# Designing a minibinder against a bacterial DUF1795 domain-containing protein

Target sequence: MTHEQHMILLKQHGQTAMGFDQDKAQHHFTLTANGGIIQVTALNPADQMTRDAIQQHLQQIAVAFGRGDFDKPLVTHGEVPPGVSAMQRHKDEITYTYEPLDRGGLVLIATSNADALQAIHDFLQYQIREHATGESPTVQK

Starting binder: METPEERARRLEAMAEFLRAAAEIFAEENNGPADRERARRILRSQIEKFEKLAVRFTDEERERLVERAMETYDEEVRRRRERR

Co-folded model of the target and the binder:
Amino acid sequence: MTHEQHMILLKQHGQTAMGFDQDKAQHHFTLTANGGIIQVTALNPADQMTRDAIQQHLQQIAVAFGRGDFDKPLVTHGEVPPGVSAMQRHKDEITYTYEPLDRGGLVLIATSNADALQAIHDFLQYQIREHATGESPTVQK
Amino acid sequence: METPEERARRLEAMAEFLRAAAEIFAEENNGPADRERARRILRSQIEKFEKLAVRFTDEERERLVERAMETYDEEVRRRRERR
């Protein structure tokens, strides 16, 4: 599969699973010392439809991931992302908190378990690669 | 039993997490109400983490929030200076 074909499929599957056009959103994934942060915002400040869809999606994934349900990432990427199995096994040791932003939202991810932490980092590093974002794949500060 | 070194690392890990979140919230500051909302959310993250791990003392919790709000205020100021 070429990189171009993969990005087209990611966009098609992402629209189905997330409910918004990824070309209208900016993803940002931060690895932290005790977890991580998923941030998604609409590129256009006036695009309320994309903002609202982002907020609904992030709220839904915070709940779903907390109960071990990673079906949306599977549909989006066409595979089970790295780290998901361990995040599922350790679901009672991970918190996922949705918070709205003016142009989208974020999911705050924290854990006290070292295996869960590595899995969260593996998952976020995969997301950085798959969404072709430019941020650092290393733990912030 | 947690050693003093392990506790210090856990406190610093929480401080780093809150700092990252504070930077994000600071980008959307439109006044004192947004600052207070950010402070409440950051405090609640400490409380959620305490359900997963060894609790912090009241003094440690207040210092964590204070440090995060220093980052928040500095980022708001830096944003204004860029304009």
């Amino acid at each position: 599969m070429t990189h171009e074909q993969h990005m087209i499929l990611l966009k098609q599957h992402g629209q189905t699973a997330m409910g918004f056009d990824q070309d209208k959103a900016q993803h940002h994934f931060t690895l932290t010392a005790n977890g991580g942060i998923i941030q998604v915002t609409a590129l256009n400040p006036a695009d309320q439809m994309t903002r609202d869809a982002i907020q609904q999606h992030l709220q839904q994934i915070a709940v779903a991931f907390g109960r071990g349900d990673f079906d949306k990432p599977l549909v989006t990427h066409g595979e089970v992302p790295p780290g998901v199995s361990a995040m599922q096994r350790h679901k009672d040791e991970i918190t996922y908190t949705y918070e709205p932003l003016d142009r989208g939202g974020l999911v705050l991810i924290a854990t006290s378990n070292a295996d869960a932490l590595q899995a969260i980092h593996d998952f976020l590093q995969y997301q950085i690669r798959e969404h072709a974002t430019g941020e650092s794949p290393t733990v912030q500060k | 039993m947690e050693t003093p070194e392990e506790r210090a690392r856990r406190l610093e890990a929480m401080a780093e997490f809150l700092r990252a979140a504070a930077e994000i919230f600071a980008e959307e500051n439109n006044g004192p109400a947004d600052r207070e909302r950010a402070r409440r959310i950051l405090r609640s993250q400490i409380e959620k983490f305490e359900k997963l791990a060894v609790r912090f003392t009241d003094e440690e919790r207040e210092r964590l929030v204070e440090r995060a709000m220093e980052t928040y205020d500095e980022e708001v100021r830096r944003r204004r200076e860029r304009r």

All structures and binding effects here are computed, and none has been tested experimentally.

## 1. Binder position 52

Computationally, the binder carrying isoleucine in place of Leu52 compares favorably with its parent, the starting design. Both side chains rest against target Glu93, Ile94 and Thr95 from the second helix. A backbone hydrogen bond to target Ser112 drops out, while binder Lys48 gains contact with target Thr95 and Tyr96, and binder Phe49 with target Ala110. The branching of isoleucine may seat the helix better. This design becomes the parent.

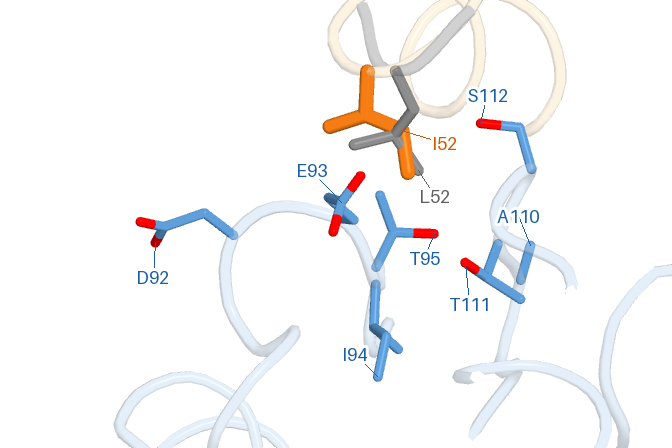
Isoleucine (orange) in place of Leu52 (gray), with target residues (blue) including Glu93, Ile94 and Thr95. Only one of the repeated predictions is pictured each time, with dashes for its possible hydrogen bonds; some don't hold up in repeat predictions, and the text doesn't count them.

## 2. Binder position 25

The model says leucine in place of Phe25 leaves the interface intact. The ring lies against target Glu99, Leu101 and Leu106, whereas the smaller side chain only grazes the two leucines. Binder Arg37 gains a hydrogen bond to the target's Pro100 backbone. An aromatic ring seems dispensable on this first-helix site, but the parent stays.

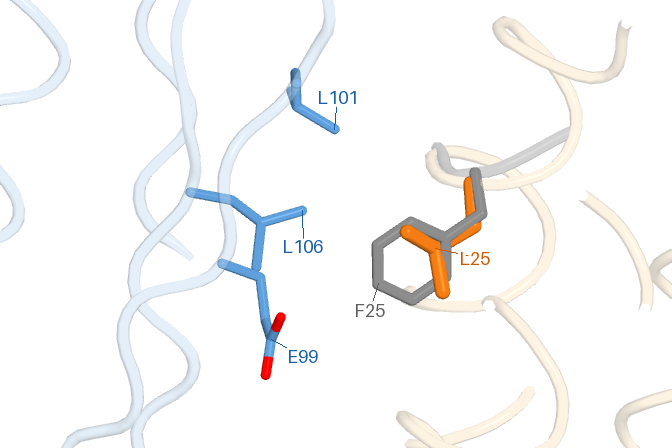
Leucine in place of Phe25, with target Glu99, Leu101 and Leu106.

## 3. Binder position 53

With tyrosine in place of Ala53, predicted affinity holds steady. This loop position goes from brushing target Ser112 to resting against it. Elsewhere, binder Glu28 gains a salt bridge to target Arg103, and binder Lys48 loses contact with target Thr95. The added bulk brings no net benefit and is not kept.

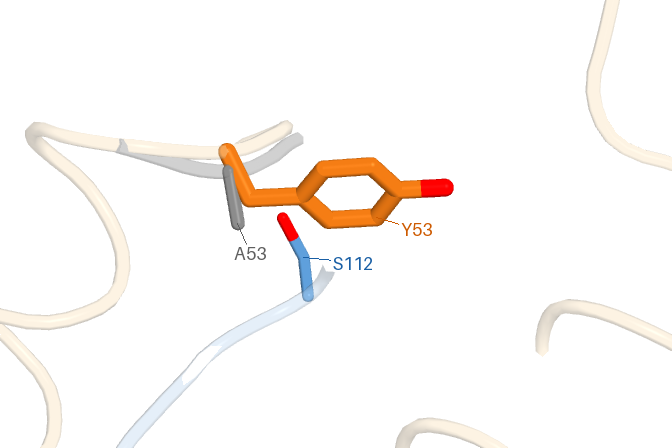
Tyrosine in place of Ala53, with target Ser112.

## 4. Binder position 47

After the introduction of arginine in place of Glu47, computed affinity is about the same. Neither side chain engages the target consistently from this spot on the second helix, which probably explains why reversing the charge matters so little. The parent is unchanged.

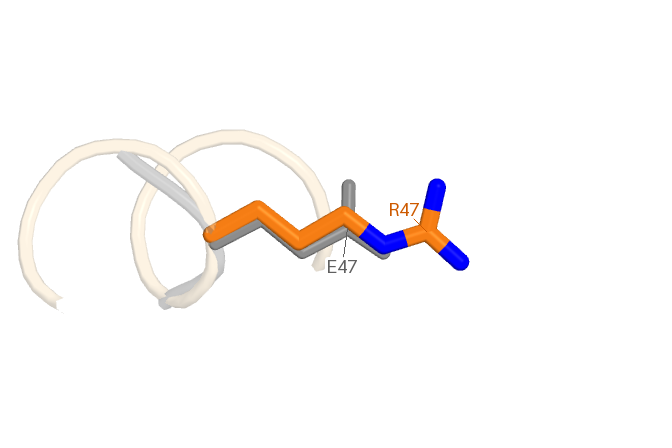
Arginine in place of Glu47, with no target residue near enough to draw.

## 5. Binder position 48

Asparagine in place of Lys48 appears to have no effect on predicted binding. The lysine reaches from the second helix to lie on target Thr95 and hydrogen-bond to Thr97 and the Tyr96 backbone. The shorter asparagine only skims the threonines, and binder Gln45 loses its bond to target Thr97. These polar contacts may do little more than replace bonds to water. Lysine stays.

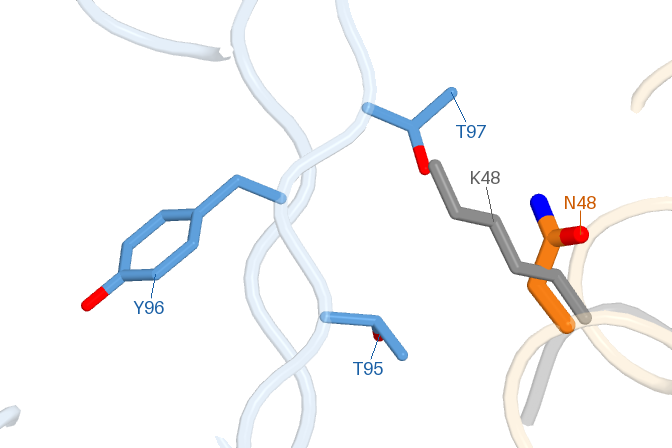
Asparagine in place of Lys48, with target Thr95, Tyr96 and Thr97.

## 6. Binder position 41

Lysine in place of Ile41: probably a neutral change, by prediction. Lysine preserves the second helix's contact with target Glu99 and adds a salt bridge to it, while binder Phe25 loses target Leu101. The cost of pulling charges out of water may cancel the gain from pairing them. The mutation is not kept.

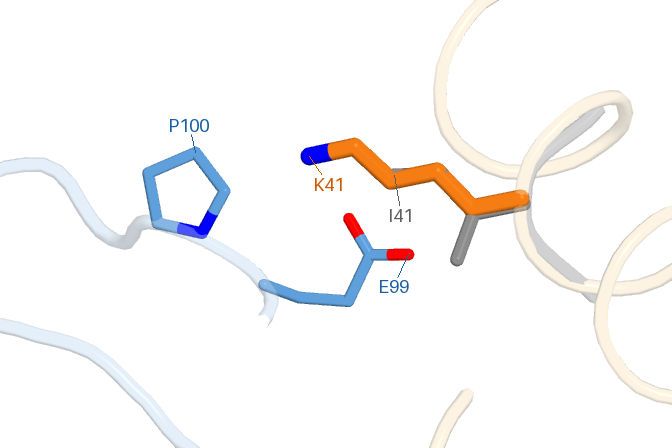
Lysine in place of Ile41, with target Glu99 and Pro100.

## 7. Binder positions 49 and 52

Computationally, the binder carrying tyrosine in place of Phe49 and arginine in place of Ile52 binds comparably to the parent. Phenylalanine spans target Ala110, Thr111 and Ser112, but tyrosine retains only Ser112. Arginine leaves target Ile94 and Thr95, lies along Asp92 and Glu93, and hydrogen-bonds to the Asp92 backbone. A positive charge plausibly suits that acidic loop, though opposing effects could be hidden within the pair. The parent stays.

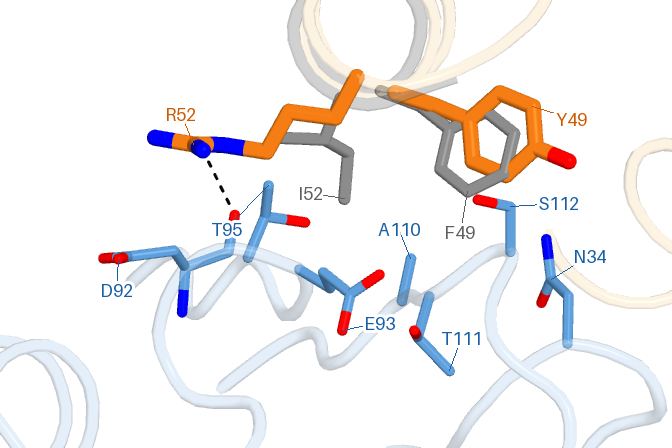
Tyrosine in place of Phe49 and arginine in place of Ile52, with target residues including Asp92, Glu93 and Ser112.

## 8. Binder positions 13 and 49

The model says aspartate in place of Ala13, together with lysine in place of Phe49, greatly weakens the interface. In the parent, the alanine sits against target Ala33 and Asn34, and the ring covers target Ala110 through Ser112. The variant cannot be placed reliably, so its contacts are unknown. Burying a charge at either nonpolar position could be costly, but the two effects cannot be separated. Both mutations are dropped.

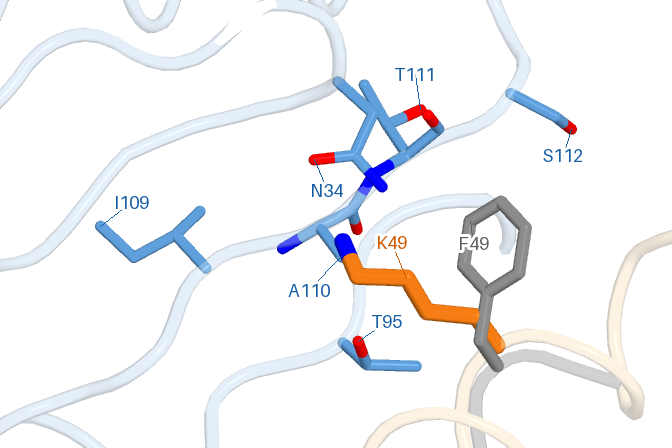
Lysine in place of Phe49, overlaid on the parent's pose, with target residues including Ala110, Thr111 and Ser112.

## 9. Binder position 23

With lysine in place of Glu23, modeled affinity holds steady. This first-helix glutamate hydrogen-bonds to target Gln140 in the starting design, but neither it in the parent nor the lysine makes a lasting contact. Its charge seems unimportant, and the parent stays.

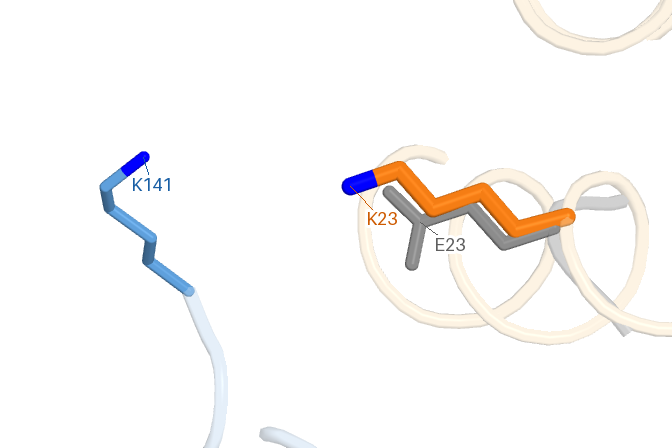
Lysine in place of Glu23, with target Lys141.

## 10. Binder position 28

After the introduction of valine in place of Glu28, predicted affinity is about the same. The glutamate, at the end of the first helix, touches target Leu101 and hydrogen-bonds to the Asp102 backbone, but also lies near that aspartate's negative charge. Valine keeps only Leu101. Binder Asn29 takes over the backbone bond and binder Asp34 now approaches the same charge, so the trade may be even. Valine is not kept.

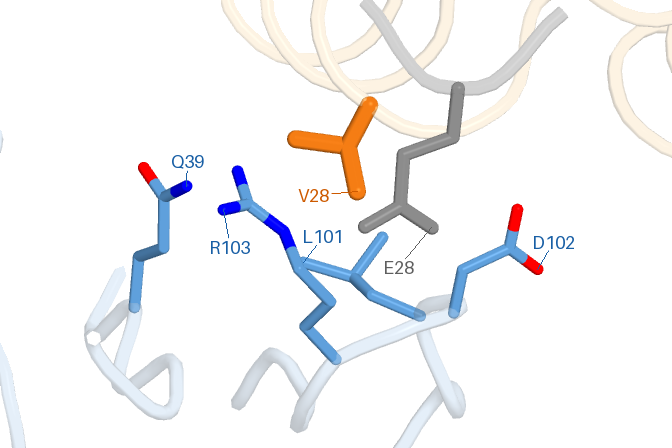
Valine in place of Glu28, with target Gln39, Leu101, Asp102 and Arg103.

## 11. Binder position 16

Tyrosine in place of Glu16 appears to impair predicted binding severely. The glutamate extends from the first helix to rest against Lys141, the target's last residue, and the variant has no trustworthy bound arrangement. A bulky ring or the loss of negative charge could be responsible, although the parent's modest contact hardly explains so large a drop. Glutamate stays.

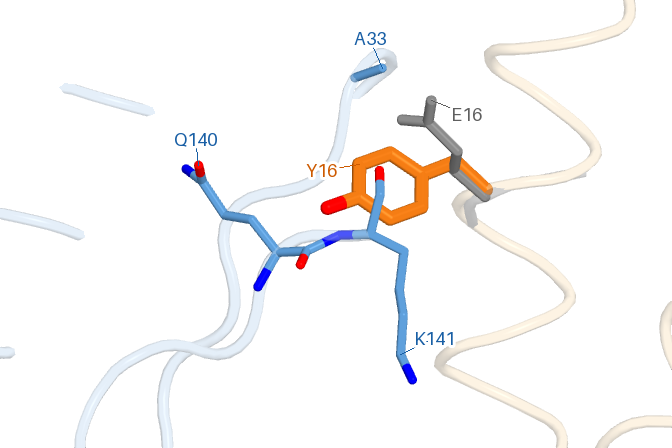
Tyrosine in place of Glu16, overlaid on the parent's pose, with target Ala33, Gln140 and Lys141.

## 12. Binder positions 49 and 67

Tyrosine in place of Phe49 with leucine in place of Arg67: probably a better binder, by prediction. The ring keeps target Thr111 and Ser112 but gives up Ala110. Position 67, on the third helix, stays clear of the target with either residue. Binder Glu28 exchanges its proximity to target Asp102 for a salt bridge to Arg103 and a hydrogen bond to Gln39, and binder Asn29 meets target Leu101.

Similar shifts occur without benefit in design 7, which also carries Tyr49, so these contacts do not explain the gain. Neither mutation can be credited alone, and both enter the new parent.

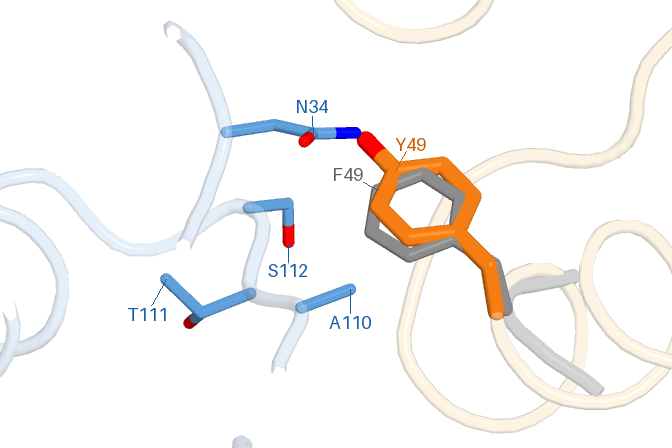
Tyrosine in place of Phe49, with target Asn34, Ala110, Thr111 and Ser112.

## 13. Binder position 41

Computationally, the binder carrying histidine in place of Ile41 compares very unfavorably with the parent. Isoleucine leans on target Glu99, whereas histidine finds no stable partner. Lysine is tolerated here in the earlier parent, so polarity alone is an unlikely cause. The rigid ring may fit poorly where an aliphatic chain can settle. Isoleucine stays.

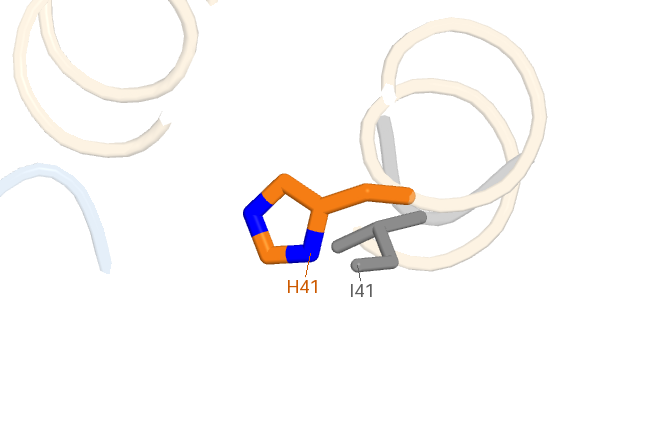
Histidine in place of Ile41, with the parent overlaid on the variant's pose and no target residue near enough to draw.

## 14. Binder positions 13 and 28

The model says tyrosine in place of Ala13, together with glutamine in place of Glu28, leaves the interface intact. Like alanine, tyrosine contacts target Ala33 and Asn34, suggesting room for a larger neutral residue. Glutamine still touches target Leu101 but trades the Gln39 bond and Arg103 salt bridge for hydrogen bonds to Thr41 and the Arg103 backbone. That salt bridge seems replaceable. Neither mutation is kept.

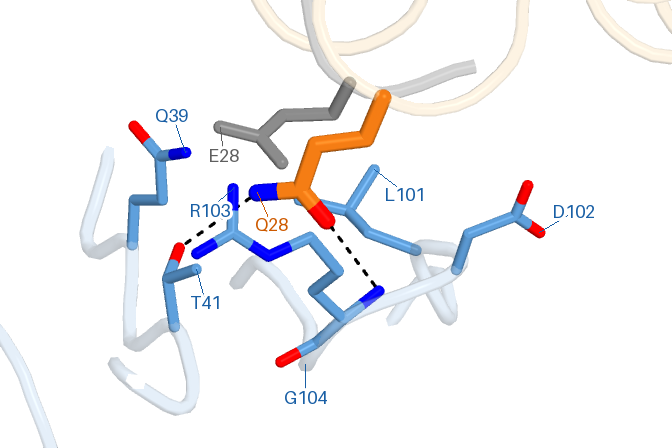
Glutamine in place of Glu28, with target residues including Gln39, Thr41, Leu101 and Arg103.

## 15. Binder position 38

With leucine in place of Ala38, expected affinity holds steady. Neither residue reliably reaches the target from the second helix, so the extra nonpolar surface probably goes unused. Small shifts elsewhere, such as binder Glu16 bonding to the target's Lys141 backbone, bring no net gain. The parent stays.

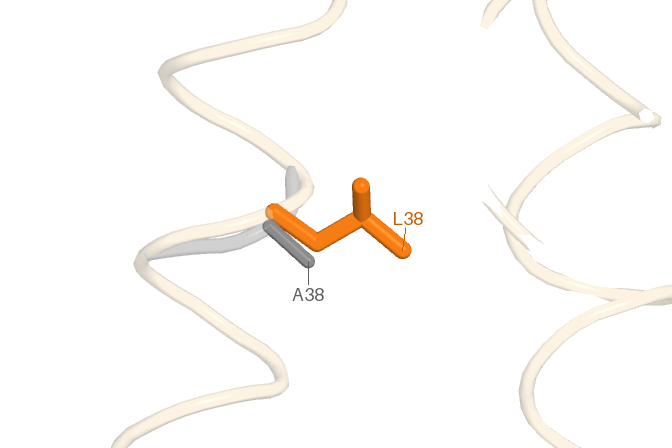
Leucine in place of Ala38, with no target residue near enough to draw.

## 16. Binder positions 37 and 53

After the introduction of histidine in place of Arg37 and phenylalanine in place of Ala53, predicted affinity is lower. Histidine loses the arginine's hydrogen bond to the target's Pro100 backbone. Phenylalanine spreads over target Glu93, Thr111 and Ser112, while binder Ile52 loses Glu93 and binder Gln45 its bond to target Thr97. The earlier tolerance of tyrosine at 53 casts suspicion on the histidine, but does not isolate it. Both mutations are dropped.

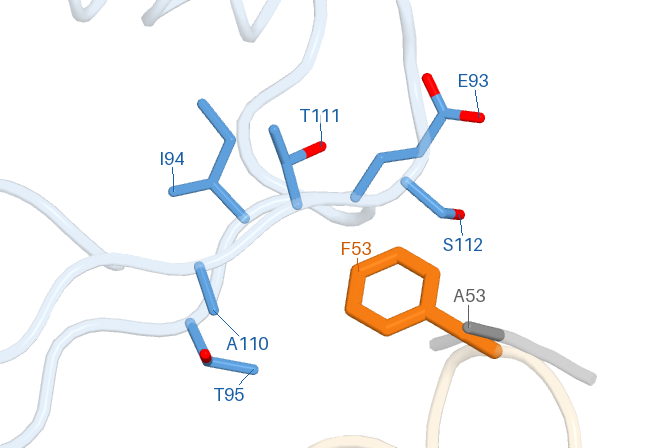
Phenylalanine in place of Ala53, with target residues including Glu93, Thr111 and Ser112.

## 17. Binder positions 17 and 29

Glutamate in place of Phe17, combined with tyrosine in place of Asn29, appears to impair predicted binding severely. Phenylalanine reaches from the first helix to target Thr32, Asn34, Leu108 and Ile109. Glutamate hydrogen-bonds to Thr32 and the Asn34 backbone but abandons the hydrophobic pair, and binder Ala13 loses its contacts. In the binder's loop, tyrosine keeps target Leu101 but bonds to the Pro100 backbone instead of that of Asp102. Lost hydrophobic burial is a plausible cause, though the tyrosine may contribute. The parent stays.

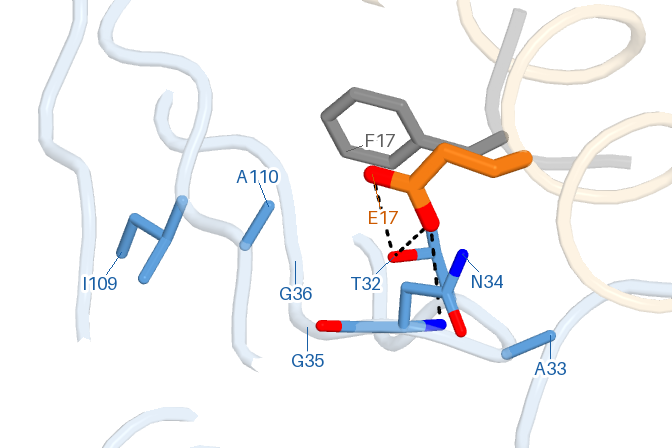
Glutamate in place of Phe17, with target residues including Thr32, Asn34 and Ile109.

## 18. Binder position 53

Serine in place of Ala53: probably a neutral change, by prediction. Both small side chains make only glancing contact with target Ser112, and the hydroxyl finds no evident partner. As with tyrosine here, the target seems indifferent. Alanine stays.

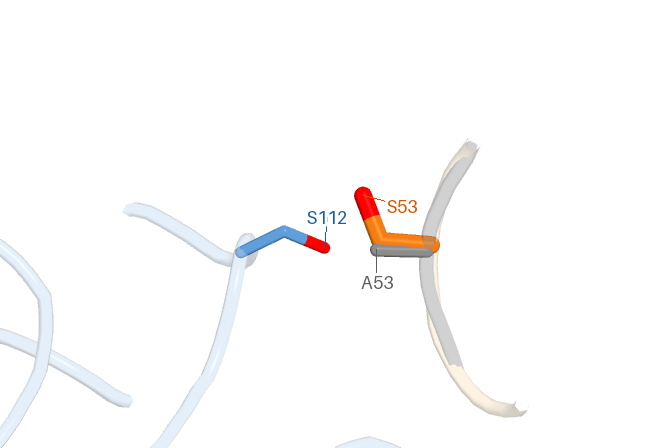
Serine in place of Ala53, with target Ser112.

## 19. Binder position 8

Computationally, the binder carrying glutamine in place of Ala8 binds comparably to the parent. Neither residue engages the target from this early part of the first helix. Distant binder Glu28 swings from target Gln39 and Arg103 back toward Asp102, again suggesting that its choice of partner matters little. The mutation is not kept.

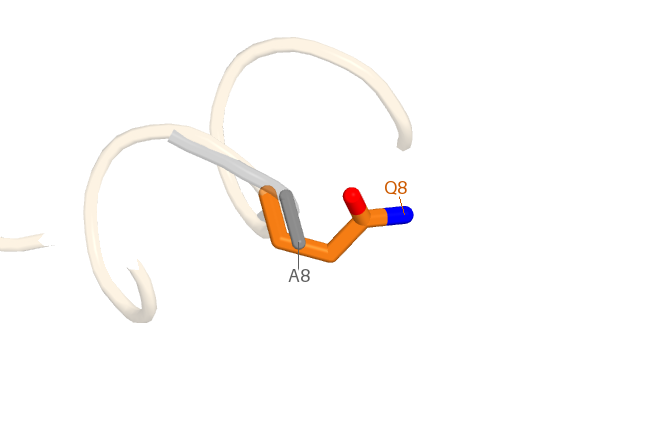
Glutamine in place of Ala8, with no target residue near enough to draw.

## The final design

Design 12 is the best overall, with isoleucine in place of Leu52, tyrosine in place of Phe49 and leucine in place of Arg67. It is predicted to bind far better than the start. Its interface is modeled with confidence and includes the position 52 backbone bond to target Ser112 once more.

Final binder: METPEERARRLEAMAEFLRAAAEIFAEENNGPADRERARRILRSQIEKYEKIAVRFTDEERERLVELAMETYDEEVRRRRERR

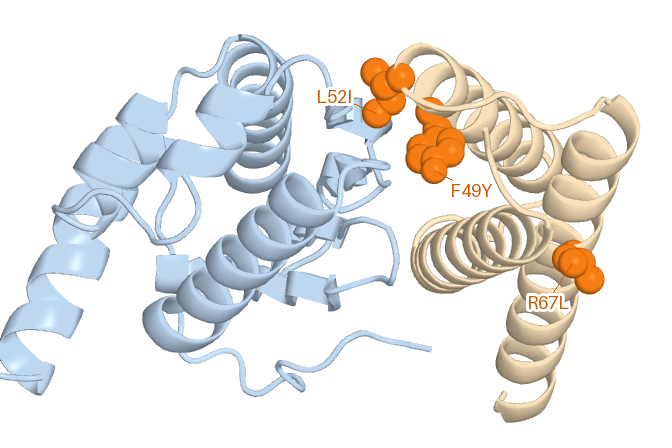
The final complex, with the target pale blue, the binder pale orange and side chains that differ from the start as orange spheres.

## What this target wants

The predictions favor two helices laying largely nonpolar side chains across the target's strands and adjoining loops. On the binder's first helix, Phe17 covers target Leu108 and Ile109, while Ile24 and Phe25 meet target Leu101 and Leu106. Position 24 is untested, and leucine suffices at 25. Position 13 accommodates small or large neutral residues, and glutamate fares far better than tyrosine at 16.

On the second helix, they favor isoleucine or lysine at 41 against target Glu99, an aromatic ring at 49 beside target Thr111 and Ser112, and isoleucine over leucine at 52 against target Glu93 through Thr95. Arg37 is prudently retained, as is Leu67 in the third helix, which is tested only alongside Tyr49.

The models argue against tyrosine at 16 and histidine at 41. Charges at 13, 17 and 49 also look risky, although that evidence comes from paired mutations. Positions 8, 23, 28, 38, 47, 48 and 53 offer some latitude, and an extra salt bridge or hydrogen bond does not by itself promise better predicted binding.